# Fitting a helical minibinder to the aromatic face of Mediator subunit 31

This site asks a binder to cover a stretch of phenylalanine and tyrosine rings while also satisfying the glutamines, serines and charged side chains among them. Burying the rings is favorable, but stripping water from their polar neighbors is costly unless the binder offers partners in return. The surface is mostly helical and belongs to Mediator of RNA polymerase II transcription subunit 31 from Nematocida.

Target sequence: MSKRFLQELEFVQCLSNPNYLQHLYQKGYFNKKEFKDFLVYLQYWKRPEYAQHLIFPQTLNILNLLIHSEEFVESLKYKQVADFLSSQQYFQWKSRR

Starting minibinder, 87 residues: SKLQAVNILFHFLYQDIKENGWSEETIKEMTETTAKIMSDLLGVSSKKELKDVLNSGEMQEAKEVLKKEGDADLIDEGAKLVLEYLN

Computed backbone of the complex, before any changes:
């Protein structure tokens, strides 16, 4: 596996971490065109041959919202949104027992 | 705005239920947790206070903005779950 593949896998999986999303928001990354273009590029992880490597299916839903919903990105300024995303992951895990 | 964030939470709540087929008990638990998070975000402390905010004209205005940009049906269904819990 290439170094780039592993680095991008690690980054994409971090998008399921609500605290990391808030960090990206606080640092202004979502205001940068280059970063937004990078998110669009990462949509190739939606293809089945790439998606099979993702631990959290929620990651692709989050990626889609980061690209298409300005309101979702702005909501990341509230810690309660991160609290909700963390709770959502817990209930997803609990429901799959 | 905080009200727009609340409508985002309605969207996520229902989308997750729709995609995962949760049991009725899990749906109730997540809905209760969601209501508590919304109360914390909005700075209210009772079910009545939260229900009043969720039924307000300001909440409806915030929802209309998001309906122009996204899946309005998911927001409405998420709101039904939370409002039903608050009854």
């Amino acid at each position: 596996m290439s170094k780039r593949f592993l680095q991008e896998l690690e980054f994409v999986q971090c998008l399921s971490n609500p605290n990391y999303l808030q960090h990206l928001y606080q640092k202004g990354y979502f205001n940068k065109k280059e970063f937004k273009d990078f998110l669009v590029y990462l949509q190739y992880w939606k293809r089945p041959e790439y998606a099979q490597h993702l631990i959290f299916p929620q990651t692709l839903n989050i990626l889609n919202l980061l690209i298409h919903s300005e309101e979702f990105v702005e909501s990341l300024k509230y810690k309660q949104v991160a609290d909700f995303l963390s709770s959502q992951q817990y209930f997803q895990w609990k429901s799959r027992r | 705005s905080k009200l727009q964030a609340v409508n985002i939470l309605f969207h996520f709540l229902y989308q997750d239920i729709k995609e995962n087929g949760w049991s009725e008990e899990t749906i109730k638990e997540m809905t209760e947790t969601t209501a508590k998070i919304m109360s914390d975000l909005l700075g209210v402390s009772s079910k009545k206070e939260l229900k009043d905010v969720l039924n307000s004209g300001e909440m409806q205005e915030a929802k209309e903005v998001l309906k122009k940009e996204g899946d309005a049906d998911l927001i409405d269904e998420g709101a039904k779950l939370v409002l039903e819990y608050l009854n």

All structures here, and every verdict on a mutation's effect on binding, are computed rather than measured. Each round makes one mutation in the reference, the best design so far, which is initially the starting sequence.

## The Tyr78 end and the polar margins

Round 1 tests p.Ser1Phe at the binder's N-terminus, where serine only grazes target Tyr78. The variant is a much poorer predicted binder. The phenylalanine finds no lasting partner, the binder shifts on the target, and the hydrogen bond from binder Trp22 to target Ser95 is lost. A bulky ring here may disturb the seating of the whole interface.

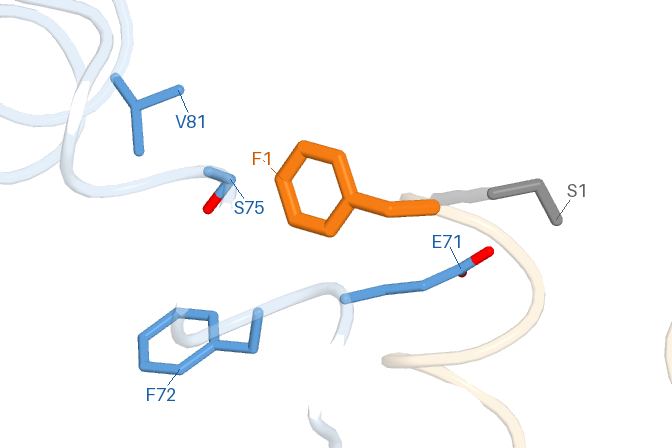
The p.Ser1Phe site near target Glu71, Phe72, Ser75 and Val81, with the old binder overlaid on the new pose, the old side chain gray, the new one orange and target residues blue. Only one of the repeated predictions is pictured each time, with dashes for its possible hydrogen bonds; the text counts only contacts that most of the models share.

In round 2, p.Leu41Val shortens a helix 2 side chain that rests against target Tyr78 and Gln80. Predicted affinity decreases sharply, and the binder can no longer be placed reliably. Valine branches next to the backbone and probably cannot reach the surface that leucine covers.

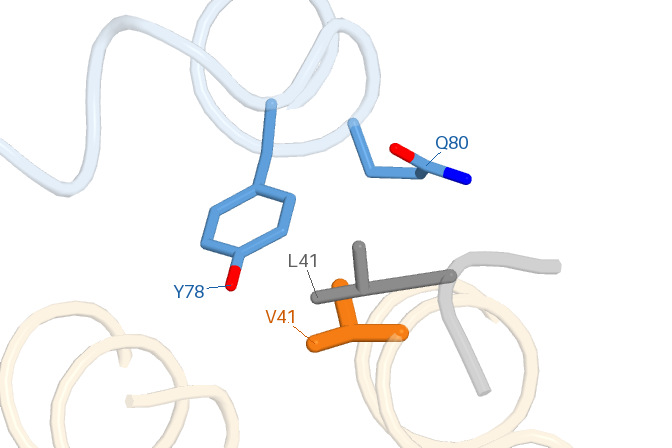
The p.Leu41Val mutation beside target Tyr78 and Gln80.

Round 3, p.Asp16Glu, lengthens a helix 1 carboxylate that lies against target Gln88 and Gln92 and hydrogen-bonds to both. The mutation is expected to reduce affinity greatly, and it yields no trustworthy model of the complex. Since the charge is unchanged, the likely cause is geometry: an extra methylene could carry the carboxylate past its amide partners.

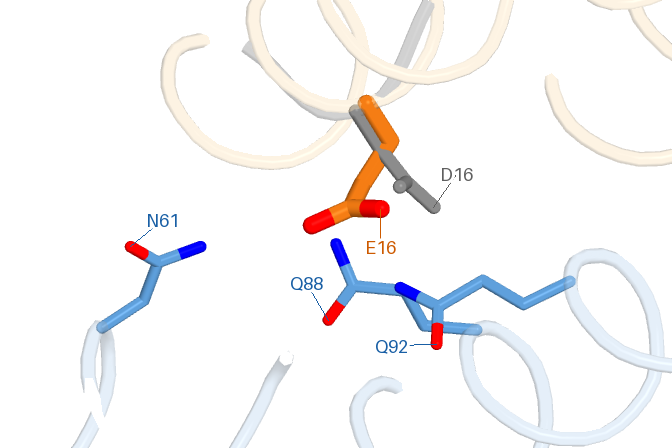
The p.Asp16Glu variant overlaid on the reference pose, with target Asn61, Gln88 and Gln92.

Binder Ile8, also in helix 1, contacts target Glu71 and Phe72, and round 4 changes it with p.Ile8Thr. Predicted affinity is essentially unchanged, so the reference stays. Threonine keeps only the Phe72 contact, while binder Phe12, Leu13 and Trp22 pick up target Leu85, Phe84 and Gln92, respectively. These adjustments may offset the smaller side chain.

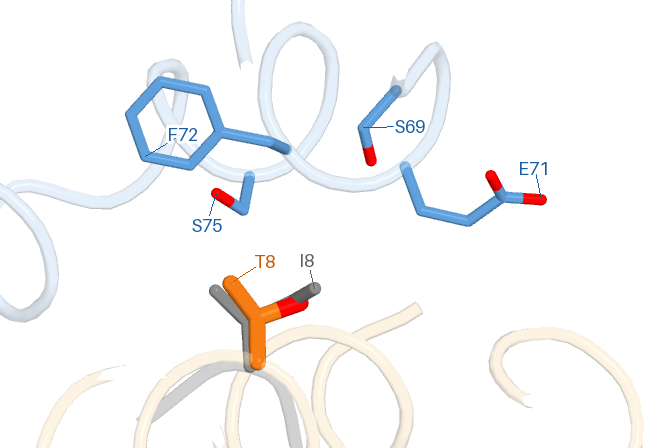
The p.Ile8Thr mutation among target Ser69, Glu71, Phe72 and Ser75.

Round 5 applies p.Val65Glu to a helix 4 residue in marginal contact with target Glu71. The variant is far inferior by the score. Its bound arrangement is uncertain, but repulsion between the new carboxylate and target Glu71 is a plausible cause.

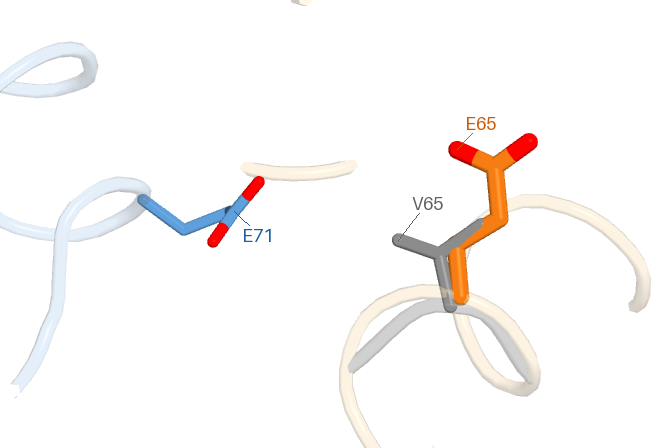
The p.Val65Glu variant superimposed on the reference pose beside target Glu71.

## Helix 2 and the N-terminus

Round 6 returns to the leucine lying against target Tyr78 and Gln80, with p.Leu41Ile. This is a poorer predicted binder. Isoleucine holds Gln80 but releases Tyr78. Nearby, binder Ile37 leaves target Asp83 and binder Asp40 loses its salt bridge to target Lys79, while the more distant bond from binder Trp22 to target Ser95 also goes. Added packing of binder Phe12 on target Ile62, Leu85 and Gln88 does not compensate. Leucine and isoleucine are isomers, so shape appears to matter here beyond hydrophobic volume.

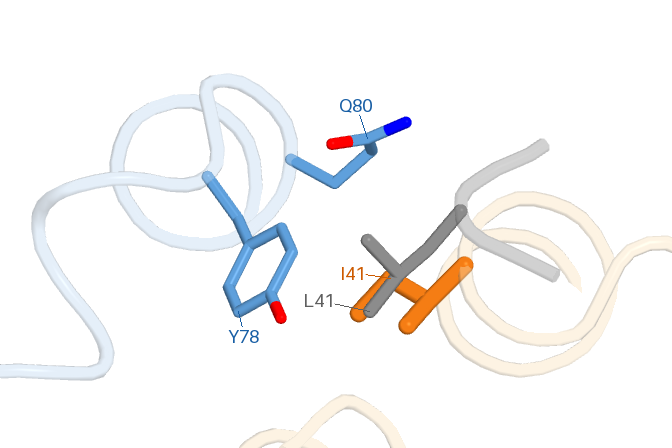
The p.Leu41Ile mutation with target Tyr78 and Gln80.

In round 7, p.Leu41Thr puts a small hydroxyl-bearing residue at the same contact with target Tyr78 and Gln80. Predicted affinity decreases steeply, and no dependable pose emerges. Threonine shares valine's short, branched shape and adds polarity, which presumably makes it a poor cover for the tyrosine ring.

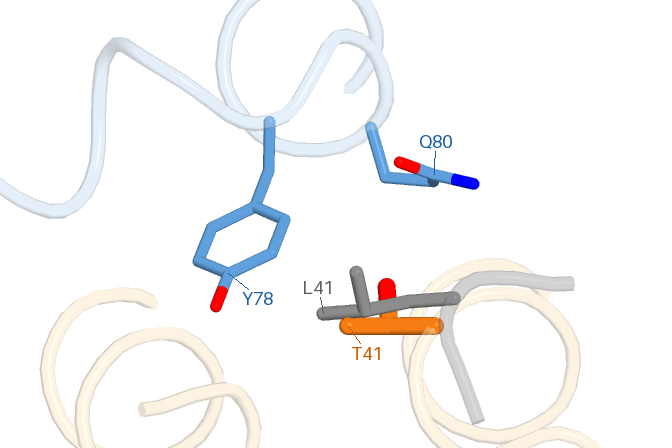
The p.Leu41Thr mutation next to target Tyr78 and Gln80.

Round 8, p.Met30Lys, alters a helix 2 residue nestled among target Phe84, Ser87, Gln88 and Phe91. The result is a far poorer predicted binder, with no well-defined docking. Lysine resembles methionine in length and flexibility, but it would probably bury a charge between aromatic rings with no acidic partner.

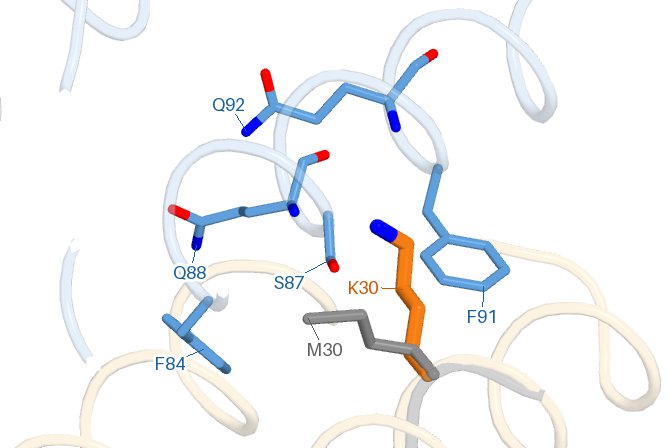
The p.Met30Lys variant overlaid on the reference pose, with target Phe84, Ser87, Gln88, Phe91 and Gln92.

One helical turn along, binder Thr34 touches target Phe84, and round 9 enlarges it with p.Thr34Tyr. The mutation is expected to reduce affinity. Tyrosine keeps Phe84 and extends to target Ser87 and Phe91, and binder Phe12 gains target Leu85. However, binder Trp22 trades target Phe91 for Gln92 and loses its hydrogen bond to Ser95, while binder Asp16 loses its bond to target Gln88. The ring seems to win its contacts at its neighbors' expense.

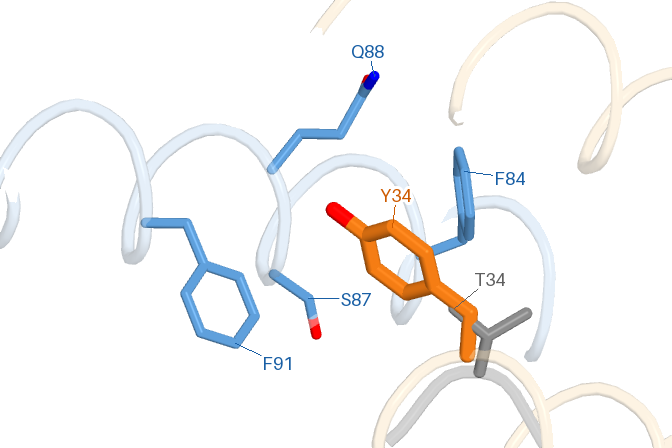
The p.Thr34Tyr mutation facing target Phe84, Ser87, Gln88 and Phe91.

Round 10 makes p.Ser1Tyr at the terminal serine that brushes target Tyr78. The variant is markedly inferior by the score, and its placement on the target is unresolved. Together with the phenylalanine result, this suggests that the terminus accommodates large rings badly, although the slight original contact does not explain so large an effect.

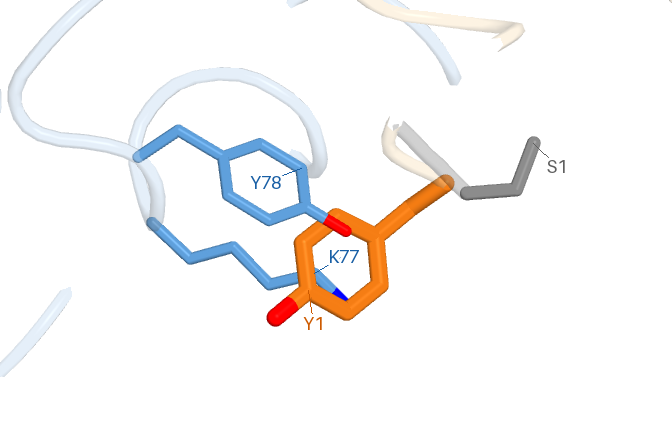
The p.Ser1Tyr variant superimposed on the reference pose near target Lys77 and Tyr78.

With p.Leu41His, round 11 offers target Tyr78 and Gln80 an imidazole in place of the leucine they contact. A large decrease in predicted affinity follows, without a credible bound model. Histidine can stack on tyrosine, but its flat, polar ring apparently cannot stand in for leucine's aliphatic tip.

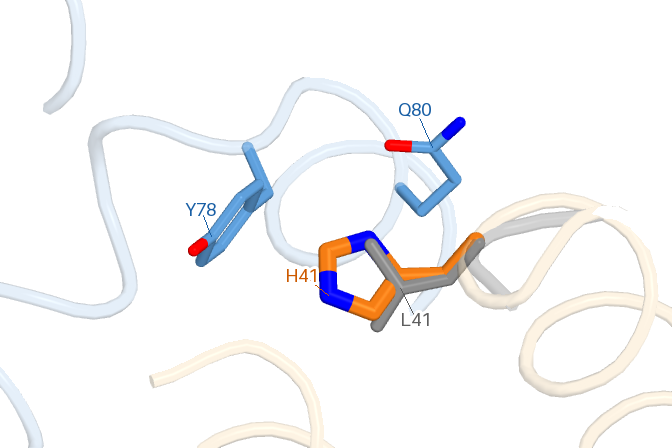
The p.Leu41His variant overlaid on the reference pose, with target Tyr78 and Gln80.

## The Glu71 rim and the Phe91 end

Round 12 tests p.Glu69His in helix 4, where the binder's glutamate sits near the like charge of target Glu71. Predicted affinity holds about level, and the mutation is not carried forward. Histidine hydrogen-bonds to Glu71, and binder Trp22 adds contact with target Gln92. Water may screen the original repulsion and compete with the new bond, leaving little net difference.

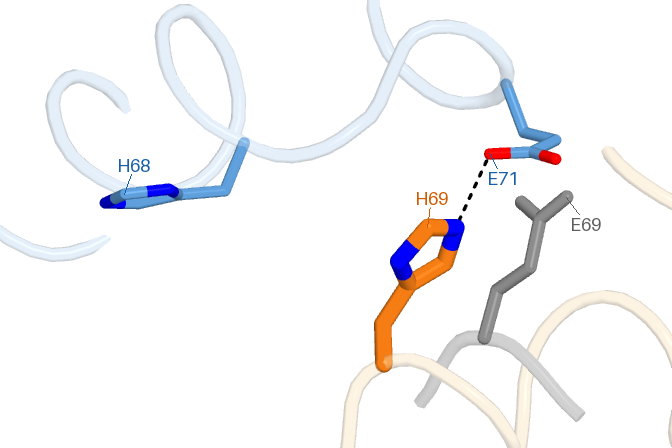
The p.Glu69His mutation near target His68 and Glu71.

In round 13, p.Thr33Ser removes a methyl group from a helix 2 residue that leans on target Phe91. The variant is comparable by the score, so threonine stays. Serine still meets Phe91 and forms a hydrogen bond to target Ser87. Binder Phe12 and Trp22 gain target Gln88 and Gln92, respectively, but binder Asp40 loses its salt bridge to target Lys79. The gains and the loss may roughly cancel.

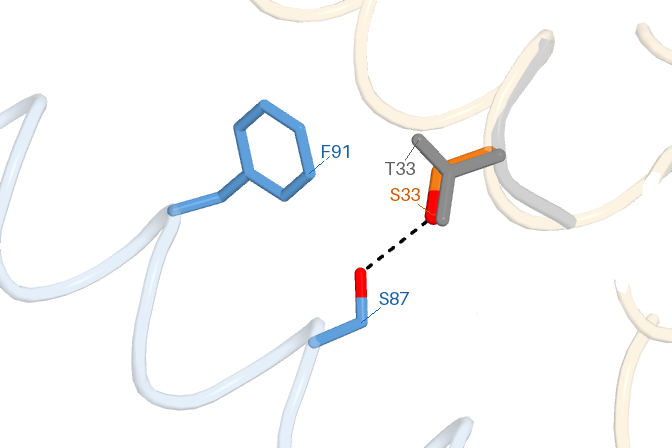
The p.Thr33Ser mutation beside target Ser87 and Phe91.

Round 14, p.Glu29Met, replaces a helix 2 glutamate that lies against target Phe91 and pairs with target Lys94. Predicted affinity decreases. Methionine preserves the ring contact but cannot form the salt bridge, which is the likeliest cost. Among other shifts, binder Trp22 gains target Gln92 but loses its hydrogen bond to Ser95, so the penalty may not be wholly local.

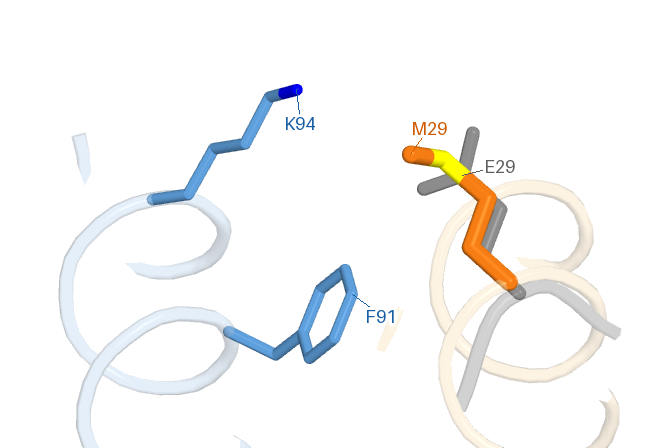
The p.Glu29Met mutation with target Phe91 and Lys94.

Round 15 makes p.Trp22Tyr in the loop between helices 1 and 2, where tryptophan contacts target Phe91 and Ser95 and hydrogen-bonds to the latter. The variant is a better predicted binder and becomes the reference. Tyrosine lies against target Gln92 and Ser95, without that hydrogen bond. Binder Phe12 now reaches target Ile62 and Leu85, and binder Leu13 meets target Phe84, while binder Met30 withdraws from target Phe84, Ser87 and Gln88. The smaller ring may let helix 1 settle more closely, though similar helix 1 contacts arise in variants that do not improve.

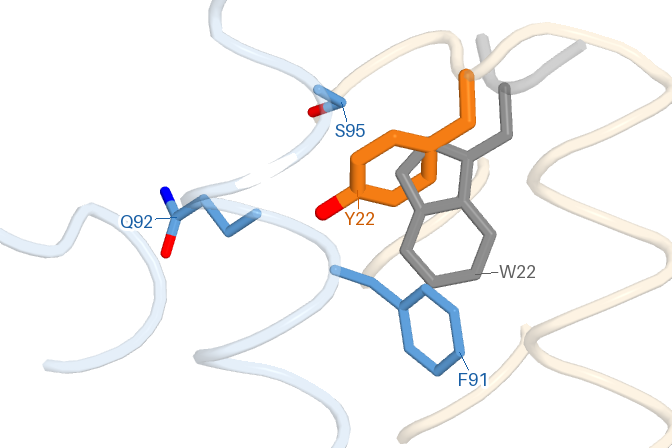
The p.Trp22Tyr mutation beside target Phe91, Gln92 and Ser95.

## Around Phe72 and Phe84

Round 16 adds p.Phe12Leu to the reference carrying Tyr22, in which this helix 1 phenylalanine touches target Ile62, Leu65, Phe72, Phe84 and Leu85. The mutation is expected to enhance affinity, and the double mutant becomes the reference. Leucine retains only Phe72 and Phe84 from that group, and its backbone hydrogen-bonds to target Gln88. A smaller, helix-favoring side chain may fit with less strain and let the backbone approach. Broader contact is not necessarily a better fit.

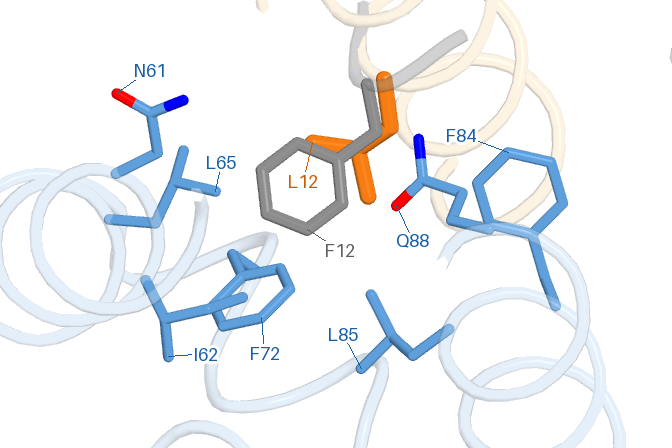
The p.Phe12Leu mutation amid target Ile62, Leu65, Phe72, Phe84, Leu85 and Gln88.

In round 17, p.Leu66Val trims a helix 4 residue resting on target Glu71. Predicted affinity is about the same, and the reference keeps its leucine. Valine maintains the contact, suggesting that this spot is much less particular about shape than binder position 41, where the same exchange is costly.

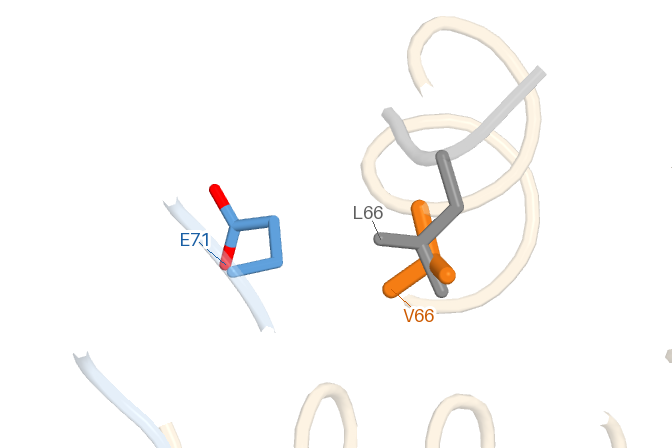
The p.Leu66Val mutation next to target Glu71.

Round 18 applies p.Leu9Tyr to a helix 1 leucine that sits against target Phe84. The variant is inferior by the score and is set aside. Tyrosine keeps Phe84, contacts target Val81 and hydrogen-bonds to its backbone, while binder Glu69 gains a bond to the backbone of target Glu70. Binder Leu13, however, loses Phe84. Crowding around that ring, or the cost of desolvating a hydroxyl, may outweigh the new bonds.

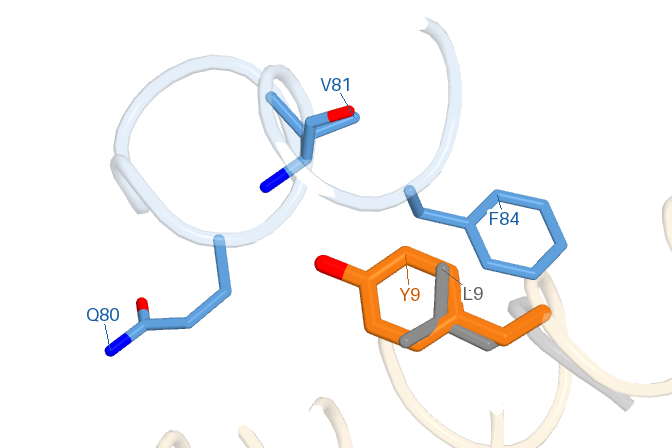
The p.Leu9Tyr mutation with target Gln80, Val81 and Phe84.

## The interface as a whole

The best design in the series carries p.Phe12Leu/p.Trp22Tyr. It is a far better predicted binder than the start, and its interface is modelled with confidence.

Final sequence: SKLQAVNILFHLLYQDIKENGYSEETIKEMTETTAKIMSDLLGVSSKKELKDVLNSGEMQEAKEVLKKEGDADLIDEGAKLVLEYLN

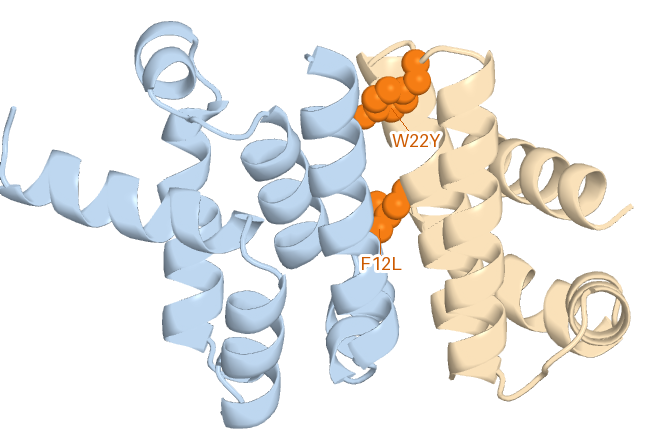
The whole final complex, with the target pale blue, the binder pale orange and the p.Phe12Leu/p.Trp22Tyr side chains as orange spheres.

The predictions favor medium-sized aliphatic side chains over the target's central rings. Binder Leu9, Leu12, Leu13 and Ile37 gather around target Phe84 along with Thr34, and Leu12 also meets target Phe72. At one end, binder Leu41 covers target Tyr78 and Gln80 and is preferred to valine, isoleucine, threonine and histidine. At the other, tyrosine is preferred to tryptophan at binder position 22, and methionine to lysine at position 30 beside target Phe91.

Among polar contacts, the predictions favor the short carboxylate of binder Asp16 against target Gln88 and Gln92, and a glutamate at binder position 29 to pair with target Lys94. Binder positions 8, 33, 66 and 69 each tolerate the one alternative tried. The changes to avoid on this computed evidence are aromatic rings at binder positions 1, 9 and 34, a positive charge at 30, a longer acid at 16 and a negative charge at 65 beside target Glu71.